# Mutating a minibinder against an SseB N-terminal domain-containing protein

The target was an SseB protein N-terminal domain-containing protein from Planctomycetota: MSEPQASNEADRLAADLLPTRMDELAMEGRNDTSVLNELWAMAFALPRWYFVGTGKFPNVQPLAVIIDKKPFAMAFTAKGRADEYARKHGVLAIGDKPSILSFKVESAVRRIVALQRVGVFGILFDDTRGGWCIPLQRLPDMFMHFKAGGPGQTGVDPGSKAEPGSDAGPSD

The starting binder had 81 residues: SRKEELKKQLQNLAEILMEGGLVVEDPEEKKRKYKKIKKEFKKVLKELLGSEEKAEEAMKAYKELGDNNEEFEKRVYEIEQ

The predicted pose of the binder on its target:
Amino acid sequence: MSEPQASNEADRLAADLLPTRMDELAMEGRNDTSVLNELWAMAFALPRWYFVGTGKFPNVQPLAVIIDKKPFAMAFTAKGRADEYARKHGVLAIGDKPSILSFKVESAVRRIVALQRVGVFGILFDDTRGGWCIPLQRLPDMFMHFKAGGPGQTGVDPGSKAEPGSDAGPSD
Amino acid sequence: SRKEELKKQLQNLAEILMEGGLVVEDPEEKKRKYKKIKKEFKKVLKELLGSEEKAEEAMKAYKELGDNNEEFEKRVYEIEQ
Repeated sequence: MSEPQASNEADRLAADLLPTRMDELAMEGRNDTSVLNELWAMAFALPRWYFVGTGKFPNVQPLAVIIDKKPFAMAFTAKGRADEYARKHGVLAIGDKPSILSFKVESAVRRIVALQRVGVFGILFDDTRGGWCIPLQRLPDMFMHFKAGGPGQTGVDPGSKAEPGSDAGPSD
Repeated sequence: SRKEELKKQLQNLAEILMEGGLVVEDPEEKKRKYKKIKKEFKKVLKELLGSEEKAEEAMKAYKELGDNNEEFEKRVYEIEQ
């Protein structure tokens, strides 16, 4: 087996398609609290979070999708992942191109937590890469813990991996 | 209420303007979209506050407060009074 010579574009594509450290950790265990804590520590260490924008100005908002009868804000660790999701699911915005939103993590947390008031239940990261999630009511405590640089082993519940067919009752 | 909706719109637009929150690759398209967003931001301020003078005061506060949207909301409430 030989290694191909890569061009600049091929290198960029390979970097975008390589499993992140977060993806590799998520594959090791579904309900391992220490793995989920590490995933969140890495997510909060990012400079920005990305979202697929929906709606029209002045009401452009992060996309939320119903999963098991609960709405989740769809979040992404990289611009390319948000763009990939938008194309795969046919989510088009202004001018037939996906609108990608990007905010510094502190601003993103504040914005997403505010969505509780309109019924958004949780945030789900990187759905196209297996995904992981947490209820929005838990997000502020997690942010404060990891922003403060404390140990990665508090009693804070890091949530769970997204799972198909979860047992949620009917909702309106 | 209409006032609550306008305040949500202001917060949304302010964050996009301050952080470059709408990702646009083409520089000319970026300029056009952000100019349009800024005009919409002013319109929402005028409607919320009821006067051009108060809207201009809020625009100055917005520039001073950076991306601190909570403080911006409080300042807008004070200007409204």

The target's site comprised a loop bearing Phe57 and Pro58, a strand from Ser99 to Lys104, and a helix presenting Arg110, Arg111 and Leu115. The binder met it mainly through helix 1 and the following loop.

All structures and binding effects here were computed, with none measured. Each variant was compared with its parent, the best binder up to that point.

## Lysine 8 to phenylalanine, lysine 36 to isoleucine

This variant was predicted to far outperform the start and became the parent. Neither lysine had engaged the target much. Phe8, in helix 1, now packed against target Leu115 and Arg117, while Ile36, in helix 2, met target Phe57 and Pro58. Covering nonpolar surface probably helped, though neither mutation was tested alone.

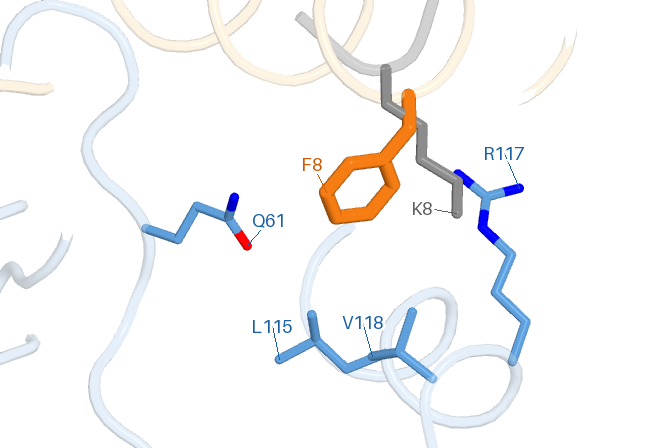
Lysine 8 to phenylalanine near target Leu115 and Arg117, with the old side chain gray, the new orange and target residues blue. The close-ups each come from a single predicted structure, whose polar contacts are dashed; only those that persist from model to model count as bonds in the text.

## Isoleucine 36 to tryptophan, isoleucine 37 to methionine

This pair was a downgrade to predicted binding. Both helix 2 positions still touched target Phe57, and Met37 also reached target Pro58, but binder Leu22 lost target Leu101. The larger or longer side chains may have disturbed the fit elsewhere.

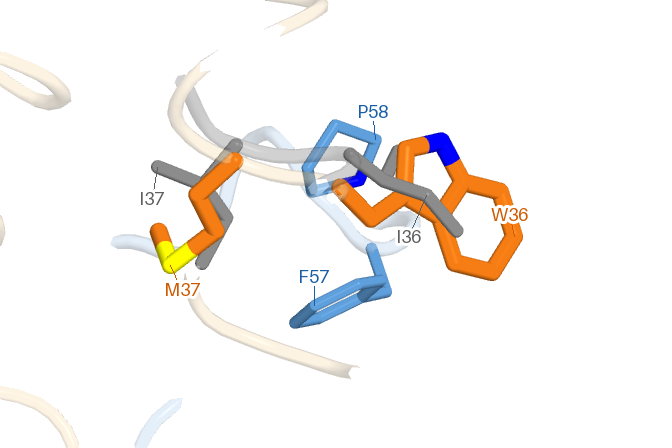
Isoleucine 36 to tryptophan and isoleucine 37 to methionine beside target Phe57 and Pro58.

## Glycine 21 to proline, leucine 22 to serine

Here modelled binding suffered badly, and no reliable pose emerged. In the parent's loop, Gly21 had hydrogen-bonded backbone to backbone with target Ser102, and Leu22 had rested on target Leu101. Proline restricts the backbone and lacks an amide hydrogen, while serine offers little nonpolar surface, so either could have been responsible.

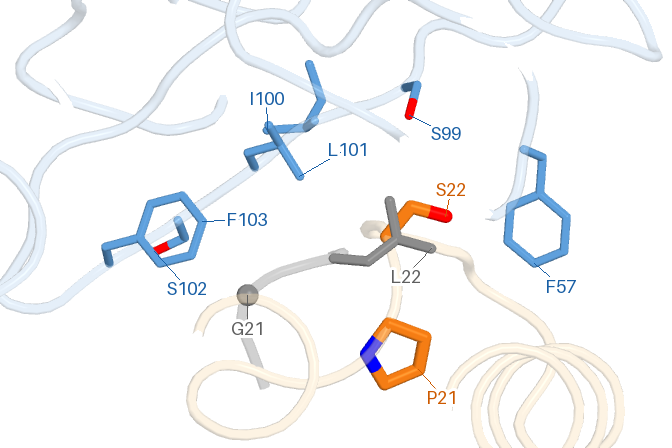
Glycine 21 to proline and leucine 22 to serine, overlaid on the parent's pose near target Leu101 and Ser102.

## Valine 23 to tyrosine, isoleucine 37 to tyrosine

Carrying both tyrosines, the binder had a far weaker predicted interaction and could not be placed confidently. Val23 had fitted against target Lys79 and Ile100, pairing with the latter's backbone, and Ile37 had touched target Phe57. The rings may have been too bulky.

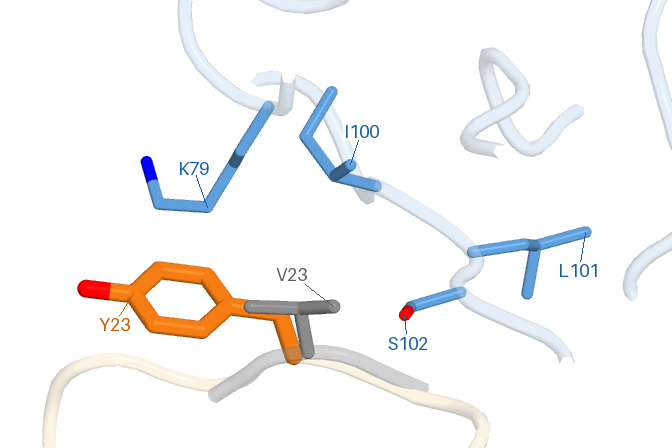
Valine 23 to tyrosine near target Lys79 and Ile100.

## Phenylalanine 8 to valine, glutamate 19 to proline, aspartate 67 to methionine

These mutations were predicted to weaken binding greatly. Val8 only grazed target Leu115, Pro19 lost glutamate's hydrogen bonds to target Arg48, Lys104 and Ser107, and Met67 gave up a loop salt bridge to target Lys104. Proline may also have distorted the end of helix 1.

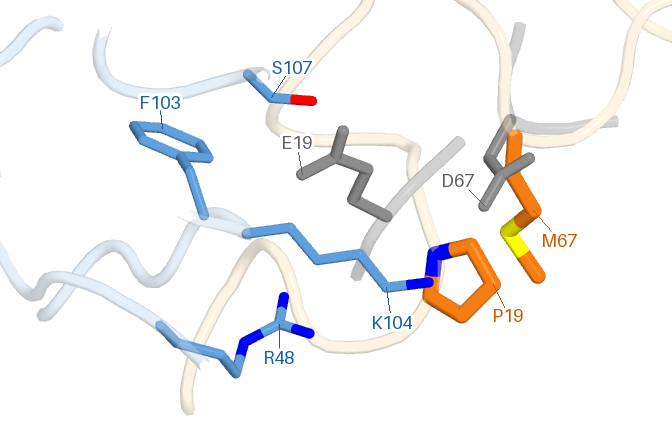
Glutamate 19 to proline and aspartate 67 to methionine near target Arg48, Lys104 and Ser107.

## Leucine 13 to phenylalanine, glutamate 70 to aspartate

In the predictions, this variant performed like the parent, which was retained. Both positions had been marginal contacts. Phe13 now packed against target Pro58, and Asp70, in helix 4, formed a salt bridge with target Arg110, without evident benefit.

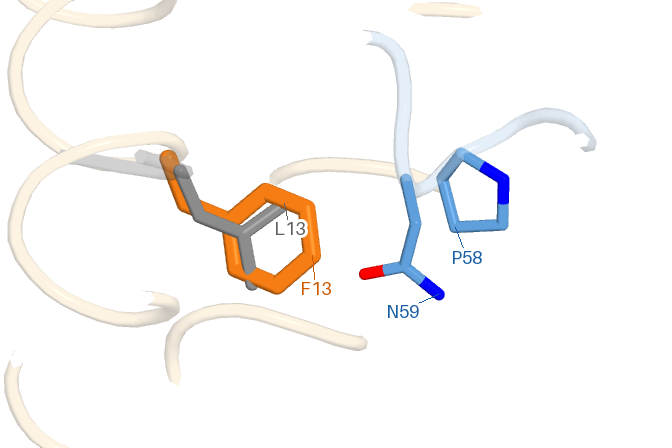
Leucine 13 to phenylalanine beside target Pro58 and Asn59.

## Glycine 20 to asparagine, glutamate 25 to aspartate, asparagine 69 to serine

This set was an upgrade to predicted binding and became the parent. In the loop, Asn20 remained peripheral and Asp25 kept the salt bridge to target Lys79. Ser69 hydrogen-bonded to target Arg110, which asparagine had only brushed. Binder Asp67 and Glu70 also gained contacts, so helix 4 may have settled in better, though no single mutation could be credited.

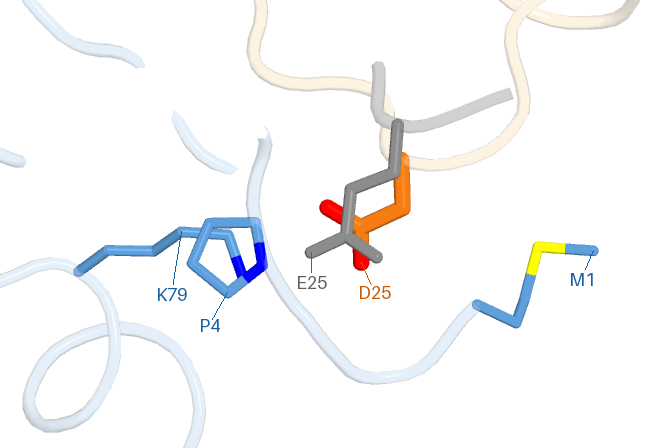
Glutamate 25 to aspartate near target Lys79.

## Phenylalanine 8 to histidine, glutamate 19 to lysine, aspartate 25 to threonine

With these changes, computed binding suffered heavily and the pose shifted. His8 lost phenylalanine's packing on the target helix, Lys19 kept only the hydrogen bond to target Ser107, and Thr25 lost the bridge to target Lys79. Added positive charge probably suited this basic site poorly.

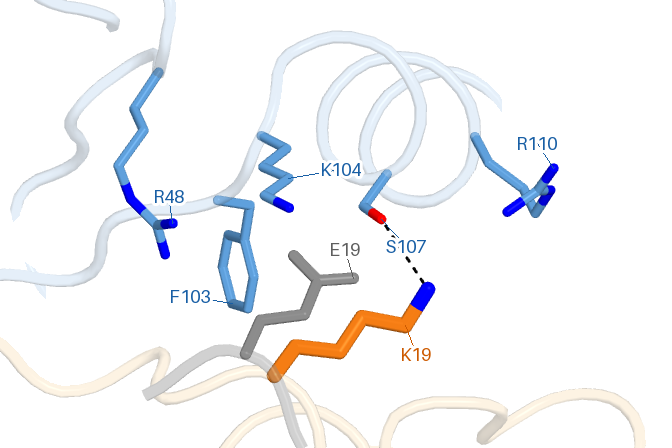
Glutamate 19 to lysine near target Arg48, Lys104 and Ser107.

## Glutamate 4 to arginine, isoleucine 37 to threonine

With this pair, the binder's modelled interaction was far weaker, and its placement was uncertain. Glu4, in helix 1, had scarcely reached target Arg117, while Ile37 had leaned on target Phe57. Charge repulsion and reduced nonpolar packing were both plausible causes.

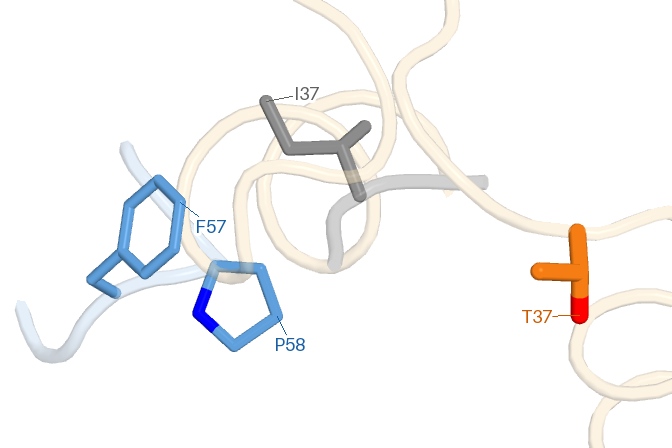
Isoleucine 37 to threonine, overlaid on the parent's pose beside target Phe57 and Pro58.

## Asparagine 12 to histidine, glutamate 73 to leucine

These mutations were predicted to weaken binding. His12 preserved asparagine's contacts with target Val60 and Arg111, but Leu73 dropped a helix 4 salt bridge to target Arg110, and binder Ile16 lost target Leu101. Reduced contact at either spot could have contributed.

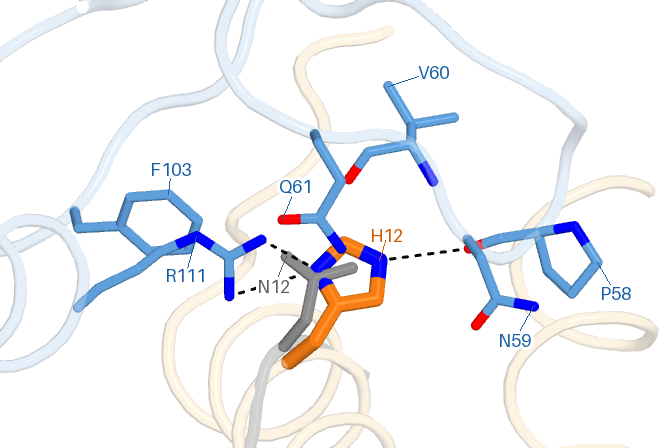
Asparagine 12 to histidine near target Val60 and Arg111.

## Glutamate 15 to phenylalanine, isoleucine 16 to leucine

This helix 1 variant underperformed the parent in the predictions. Phe15 traded a salt bridge with target Arg110 for broader packing, while Leu16 only skimmed target Leu101 and Phe103, where isoleucine had sat closely. Binder Glu19 also lost target Lys104. The new packing apparently did not compensate.

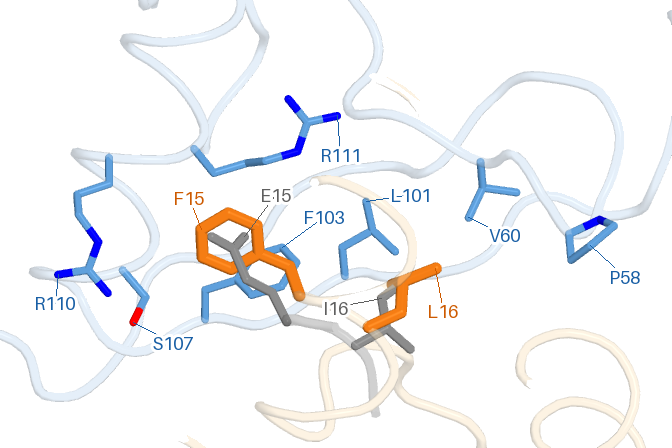
Glutamate 15 to phenylalanine and isoleucine 16 to leucine near target Leu101, Phe103 and Arg110.

## Leucine 13 to alanine, lysine 33 to glycine

This pair was a large downgrade to expected binding, and the binder shifted. Ala13 lost an already faint contact, and Gly33 gave up lysine's packing against target Phe57. Glycine may also have destabilized helix 2.

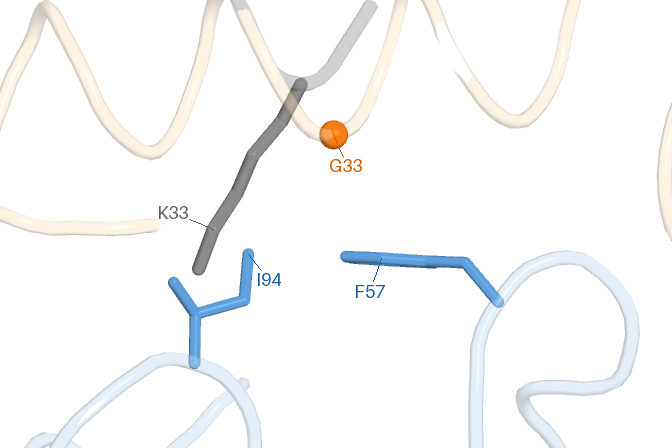
Lysine 33 to glycine near target Phe57 and Ile94.

## Aspartate 25 to threonine, glutamate 70 to asparagine

Predicted binding suffered severely here, leaving no dependable pose. Asp25 and Glu70 had formed salt bridges with target Lys79 and Arg110, respectively. Both charges were removed, but without a pose the cause remained unclear.

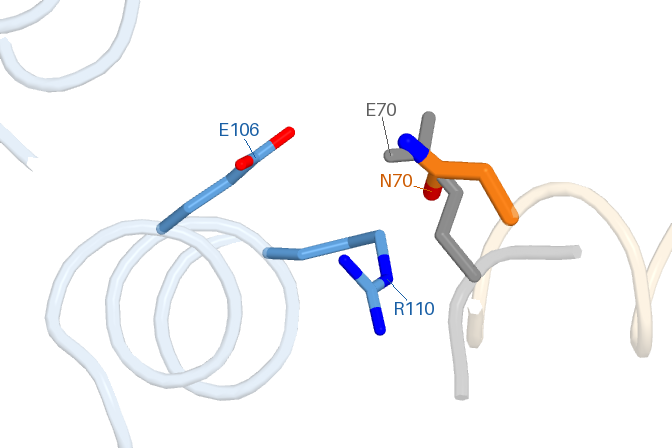
Glutamate 70 to asparagine, overlaid on the parent's pose near target Glu106 and Arg110.

## Glutamate 4 to valine, glutamate 73 to arginine

Carrying these mutations, the binder roughly matched the parent's predicted binding and did not replace it. Position 4 stayed peripheral. Arg73 exchanged the salt bridge with target Arg110 for packing against it despite their like charges, suggesting that this bridge was dispensable.

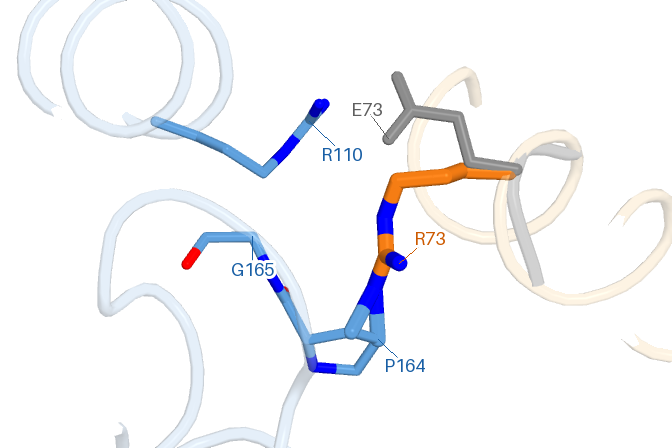
Glutamate 73 to arginine near target Arg110, with the parent overlaid on the variant's pose.

## Glutamate 15 to glycine, aspartate 25 to serine, glutamate 70 to asparagine

These mutations were predicted to leave binding about unchanged, so the parent stayed. All three positions lost salt bridges, although Asn70 still touched and hydrogen-bonded to target Arg110. Lost charge alone therefore seemed unlikely to explain the earlier result with Thr25 and Asn70. Threonine itself may have suited the loop poorly, but the contacts did not settle this.

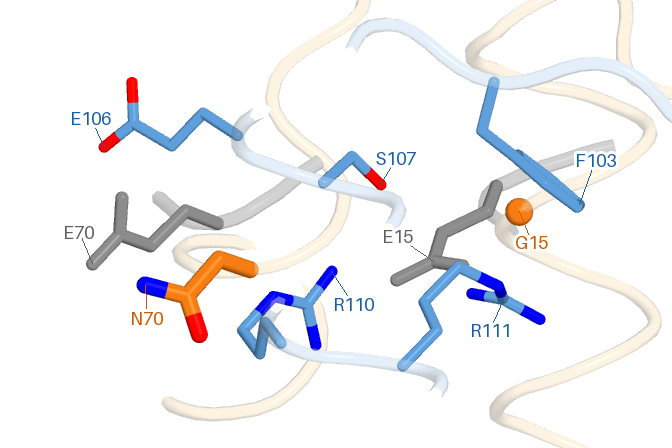
Glutamate 15 to glycine and glutamate 70 to asparagine near target Phe103, Arg110 and Arg111.

## The resulting design and what this target wants

The best design combined Phe8, Asn20, Asp25, Ile36 and Ser69, and was predicted to bind far better than the start, with a confidently modelled interface: SRKEELKFQLQNLAEILMENGLVVDDPEEKKRKYKIIKKEFKKVLKELLGSEEKAEEAMKAYKELGDNSEEFEKRVYEIEQ

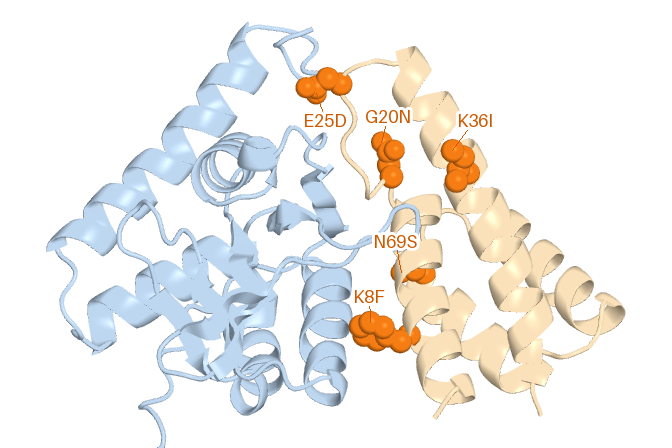
The final complex, with the target pale blue, the binder pale orange and side chains differing from the start as orange spheres.

Because mutations came in groups, preferences at single positions remained inferences. The predictions favored nonpolar packing in three places: an aromatic binder Phe8 on the target helix around Leu115, a branched binder Ile16 on target Leu101 and Phe103, and binder Ile36 and Ile37, supported by Lys33, around target Phe57.

They also favored a binder loop with Gly21 and a compact Val23 pairing with the target strand, plus hydrogen bonds from binder Asn12 and Glu19. Acidic or polar side chains at binder positions 15, 25, 67, 69, 70 and 73 suited target Lys79, Lys104 and Arg110, although several salt bridges appeared replaceable.

Changes to avoid, judging by the variants predicted to bind worse, included proline at binder position 19 or 21, lysine at 19, threonine at 25 or 37, glycine at 33, smaller residues at 8, and bulky aromatics at 23, 36 or 37.